# Substitutions in a nanobody against exodeoxyribonuclease 7 small subunit

The target is exodeoxyribonuclease 7 small subunit from Negativicutes: MRKTKNNPSADITFEDALLKLEIIVDDLEKGELSLEDALANFAQGVSLSQLCLEKLSSAEEQIDLILEEKQGRVTTKPLQLQEEAPC

The starting binder is this nanobody, numbered sequentially along its chain: QLQLQESGPGLVKPSETLSLTCTVSGGSVSSTLYNWGWIRQPPGKGLEWIGDIFGGRLTNYNPSLENRVTISVDTSKNQFSLKLSSVTAADTAVYYCARADYLASPLDDSAVRGQGTLVTVSS

Predicted structure:
């Protein structure tokens, strides 16, 4: 049951969401969809884009927490977070 | 109106490849509104997600099976398939194909499932 409270796969990864978004955009660009199917695919694209943005916001919060910890402690730590998680 | 029908051999020898096909009617296997996937239920156990395919090309597999699983789509026949290689007795189960919303898995309550087909791995 993907929608259960104990189903971690209900939390689609950034990479999976991005890959699905790429597929949906490719299908829209082909121009072979009916109007109804094109509108449905567009709505999916909006939803996936929002999921991707939510995951990026979570990554930014993790970076902010690391920077805040470094500022709140005298210890300096070389942190490189440009390689954010696959989502 | 949507119907999913599993087909394939009910008996498979150990070390061979289990091959099943799901025929979709009342819908299109190429639709990106859905994930198209496989689940199974071994005797006396719960349902286990095997994997799914999105847009005919994006696959996600159960990590415990991923080295042995291939899921593919045949749009000309409106079918999608499961191949599970190197089977053992542990792979004996009822296999179901399923259609789930593109953000859900075949295990989700909203998924539409076929009737299931028993596959026994035995000499």
């Amino acid at each position: 049951m993907r929608k259960t409270k104990n189903n971690p796969s209900a939390d689609i990864t950034f990479e999976d969401a991005l890959l699905k978004l790429e597929i949906i955009v490719d299908d829209l660009e082909k121009g072979e969809l009916s109007l109804e199917d094109a509108l449905a695919n567009f709505a999916q694209g909006v939803s996936l884009s929002q999921l991707c943005l939510e995951k990026l916001s979570s990554a930014e919060e993790q970076i902010d927490l690391i920077l805040e910890e470094k500022q709140g402690r005298v210890t300096t730590k070389p942190l490189q977070l440009q390689e954010e998680a696959p989502c | 109106q949507l119907q999913l029908q599993e087909s394939g051999p009910g008996l498979v020898k150990p070390s061979e490849t289990l091959s099943l096909t799901c025929t979709v009617s009342g819908g299109s296997v190429s639709s990106t509104l859905y994930n198209w996937g496989w689940i199974r239920q071994p005797p006396g156990k719960g349902l286990e997600w095997i994997g799914d395919i999105f847009g005919g090309r994006l696959t996600n597999y159960n990590p415990s099976l991923e080295n042995r699983v291939t899921i593919s789509v045949d749009t000309s026949k409106n079918q999608f398939s499961l191949k599970l290689s190197s089977v053992t007795a542990a792979d004996t189960a009822v296999y179901y194909c399923a259609r789930a919303d593109y953000l859900a898995s075949p295990l989700d309550d909203s998924a539409v499932r076929g009737q299931g087909t028993l596959v026994t791995v035995s000499s």

Every structure here is computed, and every statement about binding is inferred from those models without any measurement.

## L103R

Q: The binder's Leu103, in CDR3, only grazes the target's Ile12, Leu48 and Leu51. Where is the L103R variant predicted to land relative to the starting design?

A: On par, so the starting design remains the template, the best design so far. Arginine brushes the target's Ser9, Ile12 and Ser47, the binder shifts, and its Tyr102 gains a hydrogen bond to target Ser47. Contact this light probably contributes little with either side chain.

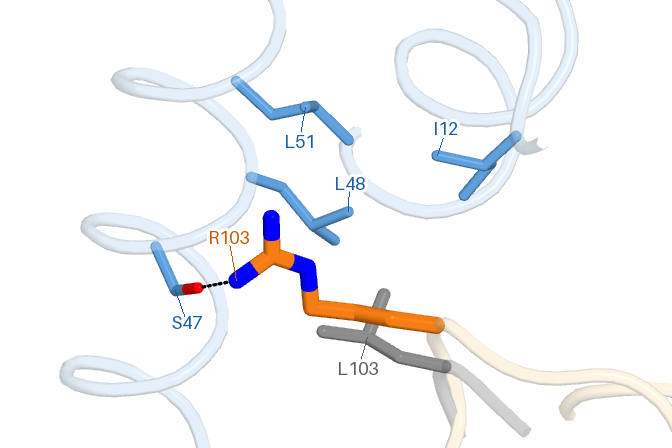
L103R beside target Ile12, Ser47, Leu48 and Leu51, with the old side chain gray, the new one orange and target residues blue. These views use one predicted model apiece and draw its polar contacts as dashes; a bond that most other predictions lack is treated as absent in the text.

## L58I

Q: In CDR2, the binder's Leu58 rests against the target's helical Leu19, Lys20 and Ile23. Would you expect L58I to loosen the binder's hold?

A: Yes, the predicted hold loosens, and leucine stays. Isoleucine touches the same residues, so the contacts do not explain the loss. Branching closer to the backbone may fit this surface less comfortably.

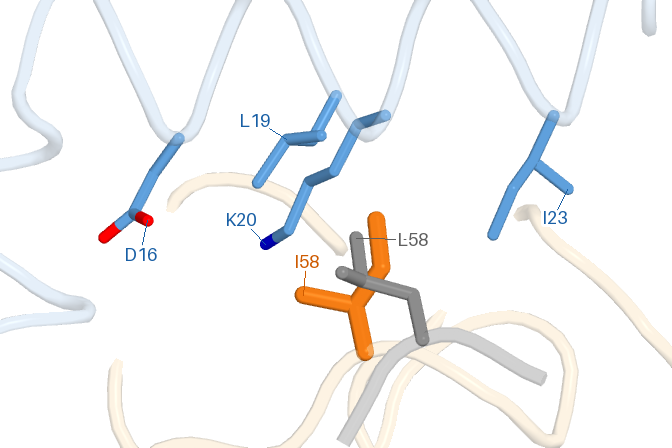
L58I with target Asp16, Leu19, Lys20 and Ile23.

## L103T

Q: The template's Leu103 lies just within reach of target Ile12, Leu48 and Leu51. Does L103T make a better or a worse binder?

A: Neither; the prediction is comparable, and the template is unchanged. The smaller, more polar threonine still skims target Ile12 and Leu51, suggesting that this pose asks little of the position.

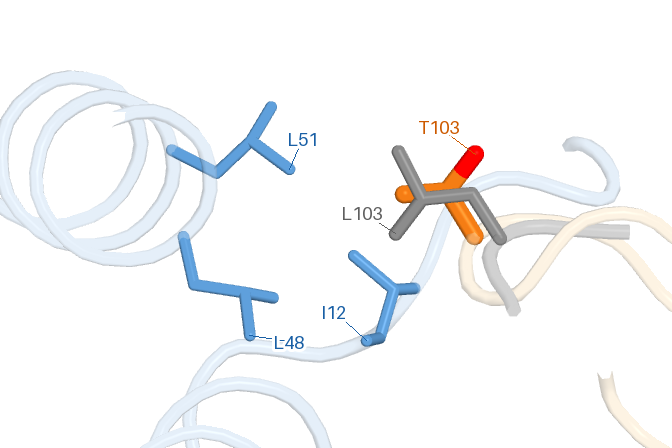
L103T near target Ile12, Leu48 and Leu51.

## D108Y

Q: The binder's Asp108, in CDR3, lies against Lys3 in the target's N-terminal loop. What does D108Y do to the interaction?

A: It tightens the modelled interaction, and this variant becomes the template. Tyrosine settles against target Pro8 as the binder repositions. Binder Leu33 takes over from Thr32 in making a backbone hydrogen bond to target Gln44. Binder Tyr102 also bonds to Gln44, and trades its backbone hydrogen bond to target Lys20 for packing. Aromatic rings pair well with proline, which may help, although the wider rearrangement could matter as much.

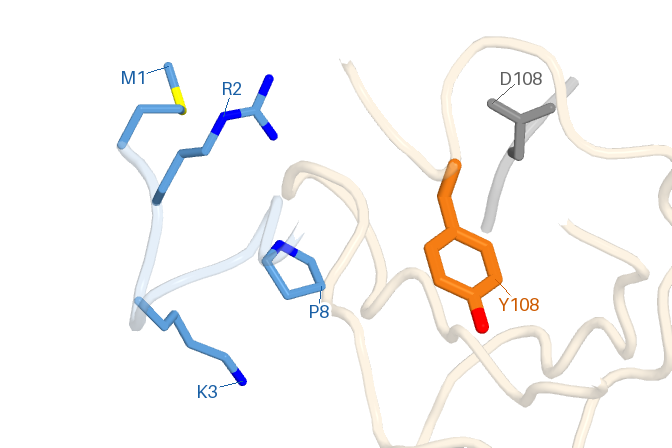
D108Y with target Met1, Arg2, Lys3 and Pro8.

## N60E

Q: Asn60, in the binder's CDR2, forms a hydrogen bond with target Asp16. Does N60E weaken the interaction?

A: No, it is predicted to tighten, and the template now carries D108Y+N60E. In a shifted pose, Glu60 and binder Asp52 both form salt bridges with target Lys3. The binder's framework joins in, with Trp49 against that lysine and Leu47 making a backbone hydrogen bond to target Thr4.

Binder Leu33 loses its backbone bond to target Gln44, and binder Leu107 leaves target Ser9. Anchoring the positive lysine between acidic side chains seems to outweigh both these losses and the like charge of target Asp16 near Glu60.

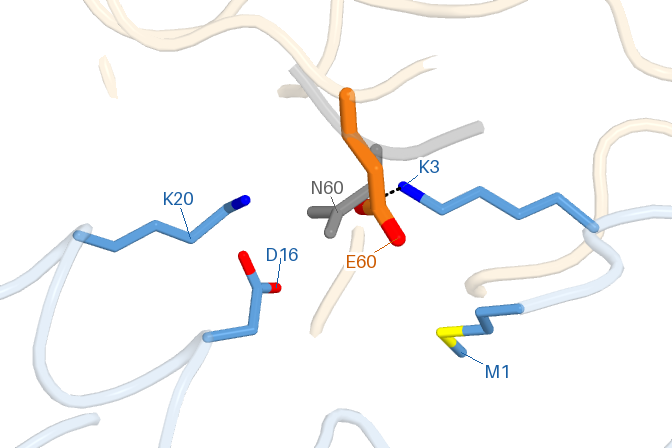
N60E with target Met1, Lys3, Asp16 and Lys20.

## F54M

Q: The binder's Phe54, in CDR2, covers target Lys20, Ile23 and Ile24. Would F54M make the binder better?

A: Probably not; it looks far worse in the prediction, and phenylalanine stays. The variant cannot be placed reliably on the target, so its contacts are unknown. A broad, rigid ring plausibly covers the isoleucines and the lysine's hydrocarbon stem in a way that flexible methionine cannot.

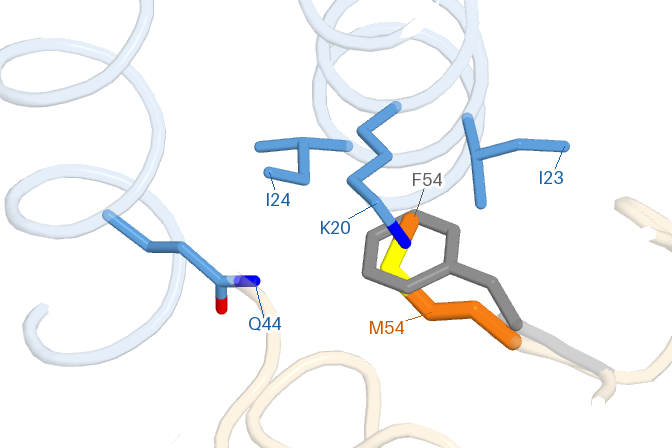
F54M with target Lys20, Ile23, Ile24 and Gln44.

## D109Y

Q: Asp109, in the binder's CDR3, sits against target Thr4 and Lys5 and hydrogen-bonds to the Lys5 backbone. Where does the D109Y variant land relative to the template?

A: Below it in predicted binding, so it is set aside. Tyrosine finds no lasting contact. The binder moves, gaining hydrogen bonds to target Gln44 and Lys20, but its Leu47, Trp49 and Asp52 lose their links to target Thr4 and Lys3. A compact carboxylate probably secures this loop's backbone better than a bulky ring does.

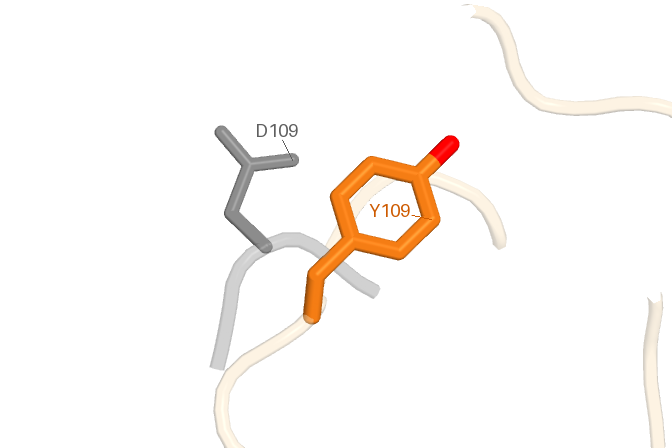
D109Y, with the old binder laid onto the new pose and no target residue close enough to draw.

## Y102F

Q: The binder's Tyr102, in CDR3, nestles against target Ile12, Lys20 and Leu48 and hydrogen-bonds to Gln44. Would you expect Y102F to loosen the hold?

A: Yes, the computed hold loosens greatly, and tyrosine is kept. Phenylalanine lies against target Gln44 and Leu48 and makes a backbone hydrogen bond to Lys20. Binder Thr32 switches its hydrogen bonding from target Asn41 to Gln44, while binder Leu47 and Leu107 lose links to the N-terminal loop. Only a hydroxyl has been removed, so that group likely helps position the ring through its bond to Gln44.

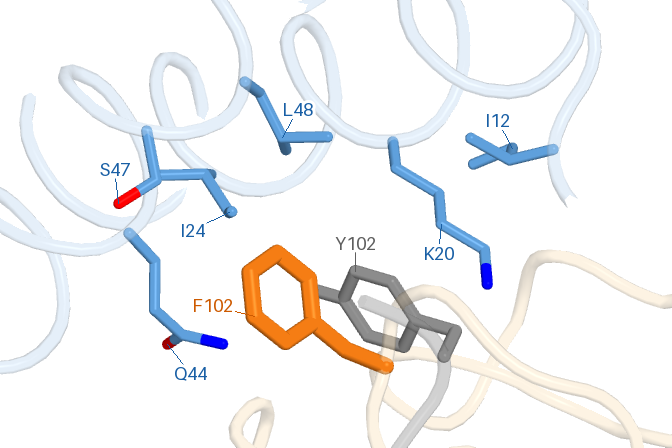
Y102F among target Ile12, Lys20, Ile24, Gln44, Ser47 and Leu48.

## L103T on the D108Y+N60E template

Q: The binder's Leu103 now makes glancing contact with target Gln44, Ser47, Leu48 and Leu51. Does L103T turn this template into a better or a worse binder?

A: A much worse one by prediction, so leucine remains. Threonine has no stable partner, and the binder slides, losing the bond from its Leu47 to target Thr4 and the bridge from its Asp52 to target Lys3. The same substitution is neutral in the starting design, which suggests that the newer pose depends on leucine's shape despite its light contacts.

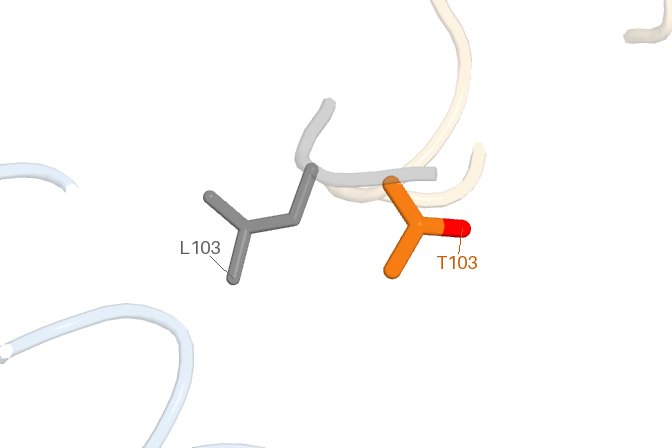
L103T, with the old binder laid onto the new pose and no target residue near enough to show.

## Y102R

Q: Binder Tyr102 combines packing against target Ile12, Lys20 and Leu48 with a hydrogen bond to Gln44. What does Y102R do to the interaction?

A: It loosens the predicted interaction sharply and is not adopted. No trustworthy pose emerges from which to read contacts. Arginine can donate hydrogen bonds, but it may be ill suited to a partly hydrophobic site beside the target's positive Lys20.

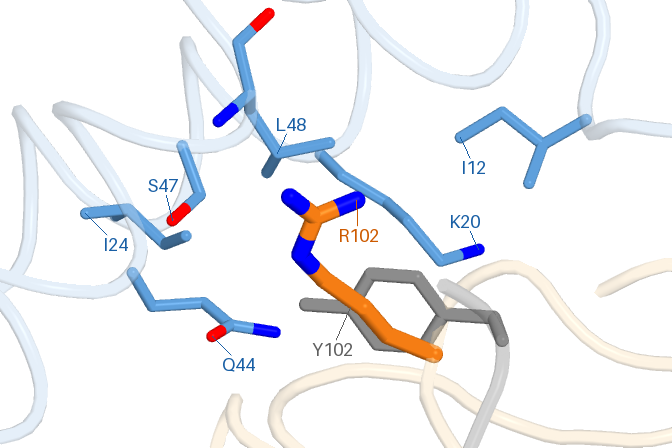
The Y102R variant laid onto the earlier design's pose, with target Ile12, Lys20, Ile24, Gln44, Ser47 and Leu48.

## Y108Q

Q: In the current template, binder Tyr108 leans on target Lys3, and their backbones share a hydrogen bond. Does Y108Q weaken the interaction?

A: Yes, severely in the model, so tyrosine stays. Glutamine makes no persistent contact, the pose changes, and binder Leu47 and Asp52 lose their bonds to the target's loop. Glutamine could in principle make the same backbone bond, so the tyrosine side chain probably helps hold the backbones together.

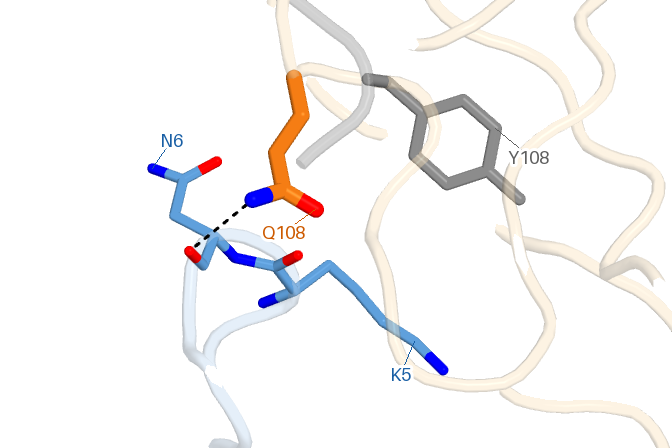
Y108Q near target Lys5 and Asn6, with the old binder laid onto the new pose.

## L107W

Q: Leu107, in the binder's CDR3, also presses against target Lys3. Would L107W make the binder better?

A: Probably not; predicted binding is far worse, and the template stands. Tryptophan keeps no steady contact, and binder Leu47, Trp49 and Asp52 lose their links to target Thr4 and Lys3. New hydrogen bonds to target Gln44 and Lys20 do not compensate. The large indole may not fit among the residues gathered around Lys3.

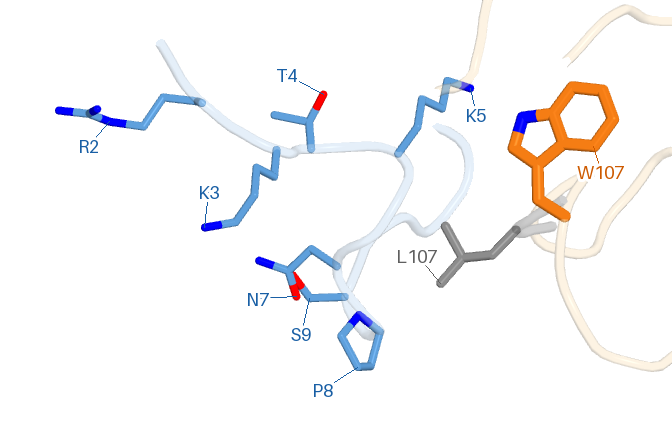
L107W with target Arg2, Lys3, Thr4, Lys5, Asn7, Pro8 and Ser9.

## Y102V

Q: Binder Tyr102 spans target Ile12, Lys20, Gln44 and Leu48. Where does the Y102V variant land relative to the template?

A: Far below it in the prediction, and it is dropped. Valine touches target Gln44 and Leu48 but offers no side-chain hydrogen bond. As the binder shifts, its Leu33 moves from target Gln44 to Ala40 and Asn41. Together with phenylalanine and arginine, valine suggests that this site needs both tyrosine's ring and its hydroxyl.

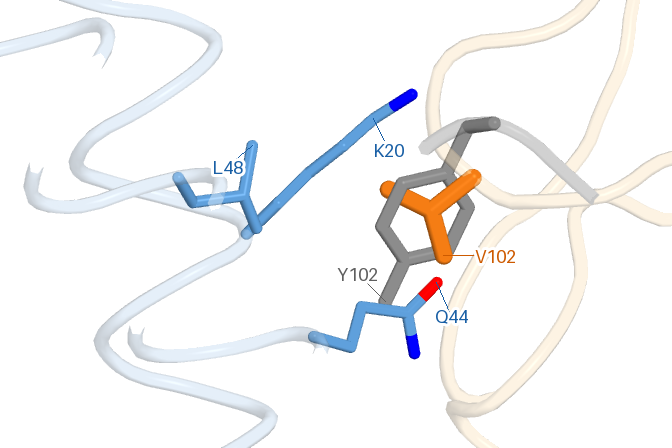
Y102V with target Lys20, Gln44 and Leu48, the old binder laid onto the new pose.

## Y108F

Q: Binder Tyr108 holds target Lys3 through packing and a backbone hydrogen bond. Would you expect Y108F to loosen the binder's grip?

A: Yes, the modelled grip loosens, and tyrosine is retained. Phenylalanine lies against target Pro8 in an altered pose, and binder Trp49 and Asp52 let go of target Lys3. The loss is smaller than with glutamine, so the ring probably supplies part of tyrosine's benefit. The contacts do not show what the hydroxyl adds.

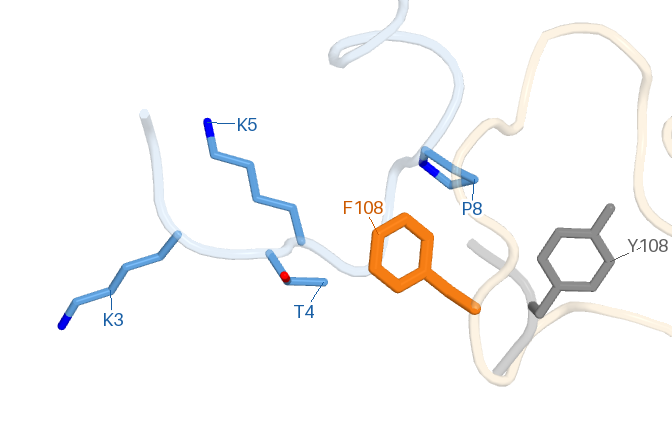
Y108F with target Lys3, Thr4, Lys5 and Pro8.

## L58F

Q: The binder's Leu58 now sits against target Leu19 and Ile23. Does L58F give a better or a worse binder?

A: A far worse predicted binder, so leucine stays. Phenylalanine keeps those neighbours and also reaches target Asp16 and Lys20. However, the binder shifts, breaking the salt bridges from its Asp52 to target Lys3 and from its Arg57 to target Asp27. Since isoleucine also fares worse here, shape seems to matter more than added hydrophobic surface.

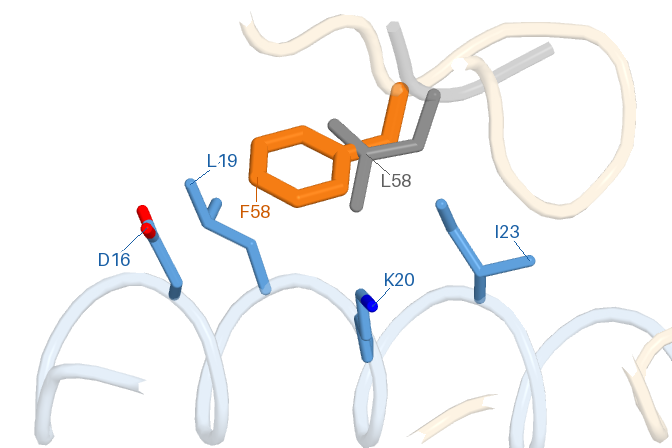
L58F with target Asp16, Leu19, Lys20 and Ile23.

## L103I

Q: Binder Leu103 skims the target's helical Gln44, Ser47, Leu48 and Leu51. What does L103I do to the interaction?

A: It greatly loosens the computed interaction and is not carried forward. Isoleucine rests against target Gln44 and makes a backbone hydrogen bond to target Lys20. Meanwhile, binder Tyr102 loses its bond to Gln44 and its packing against Lys20. Like threonine, isoleucine branches next to the backbone, which may disturb how CDR3 sits in this template.

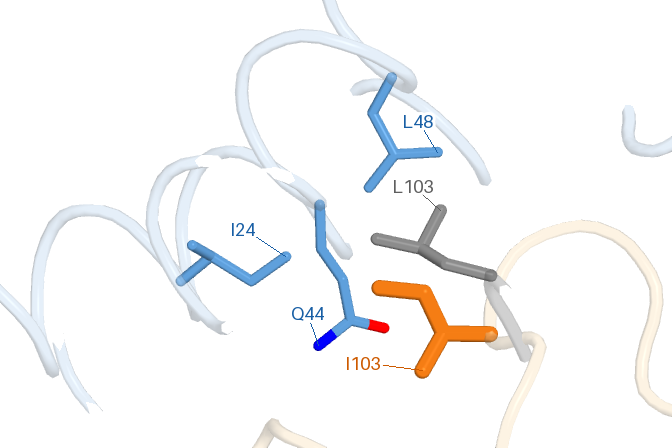
L103I with target Ile24, Gln44 and Leu48, the old binder laid onto the new pose.

## D108Y+N60E and what the target favors

The best design overall carries D108Y+N60E: QLQLQESGPGLVKPSETLSLTCTVSGGSVSSTLYNWGWIRQPPGKGLEWIGDIFGGRLTEYNPSLENRVTISVDTSKNQFSLKLSSVTAADTAVYYCARADYLASPLYDSAVRGQGTLVTVSS

It is predicted to bind far better than the starting design, with moderate confidence in the modelled interface.

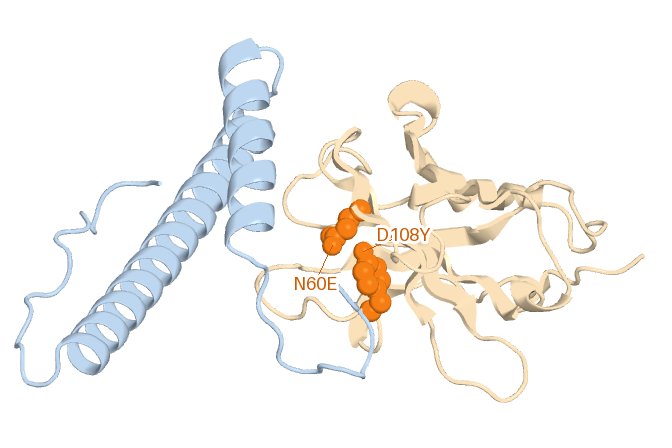
The whole final complex, with the target pale blue, the binder pale orange and the side chains changed by D108Y+N60E as orange spheres.

The predictions favor a binder that holds the target's helices and N-terminal loop together. On the helices, they favor an aromatic Phe54 and a leucine at binder position 58, both against target Ile23, and a Tyr102 that packs while bonding to target Gln44. Binder Thr32, Asn35 and Arg57 add hydrogen bonds or salt bridges, though no variant tests them.

At the loop, the models favor surrounding target Lys3 with the binder's acidic Asp52 and Glu60 and the packing surfaces of its Trp49, Leu107 and Tyr108. The small, acidic Asp109 of the binder holds the target's backbone nearby.

The predictions argue against removing the ring at binder position 54, removing the ring or hydroxyl at 102 or 108, and adding aromatic bulk at 58, 107 or 109. They also disfavor branching next to the backbone at 58 and, in the final pose, at 103. A substitution that is harmless in one template needs checking again once the pose has moved.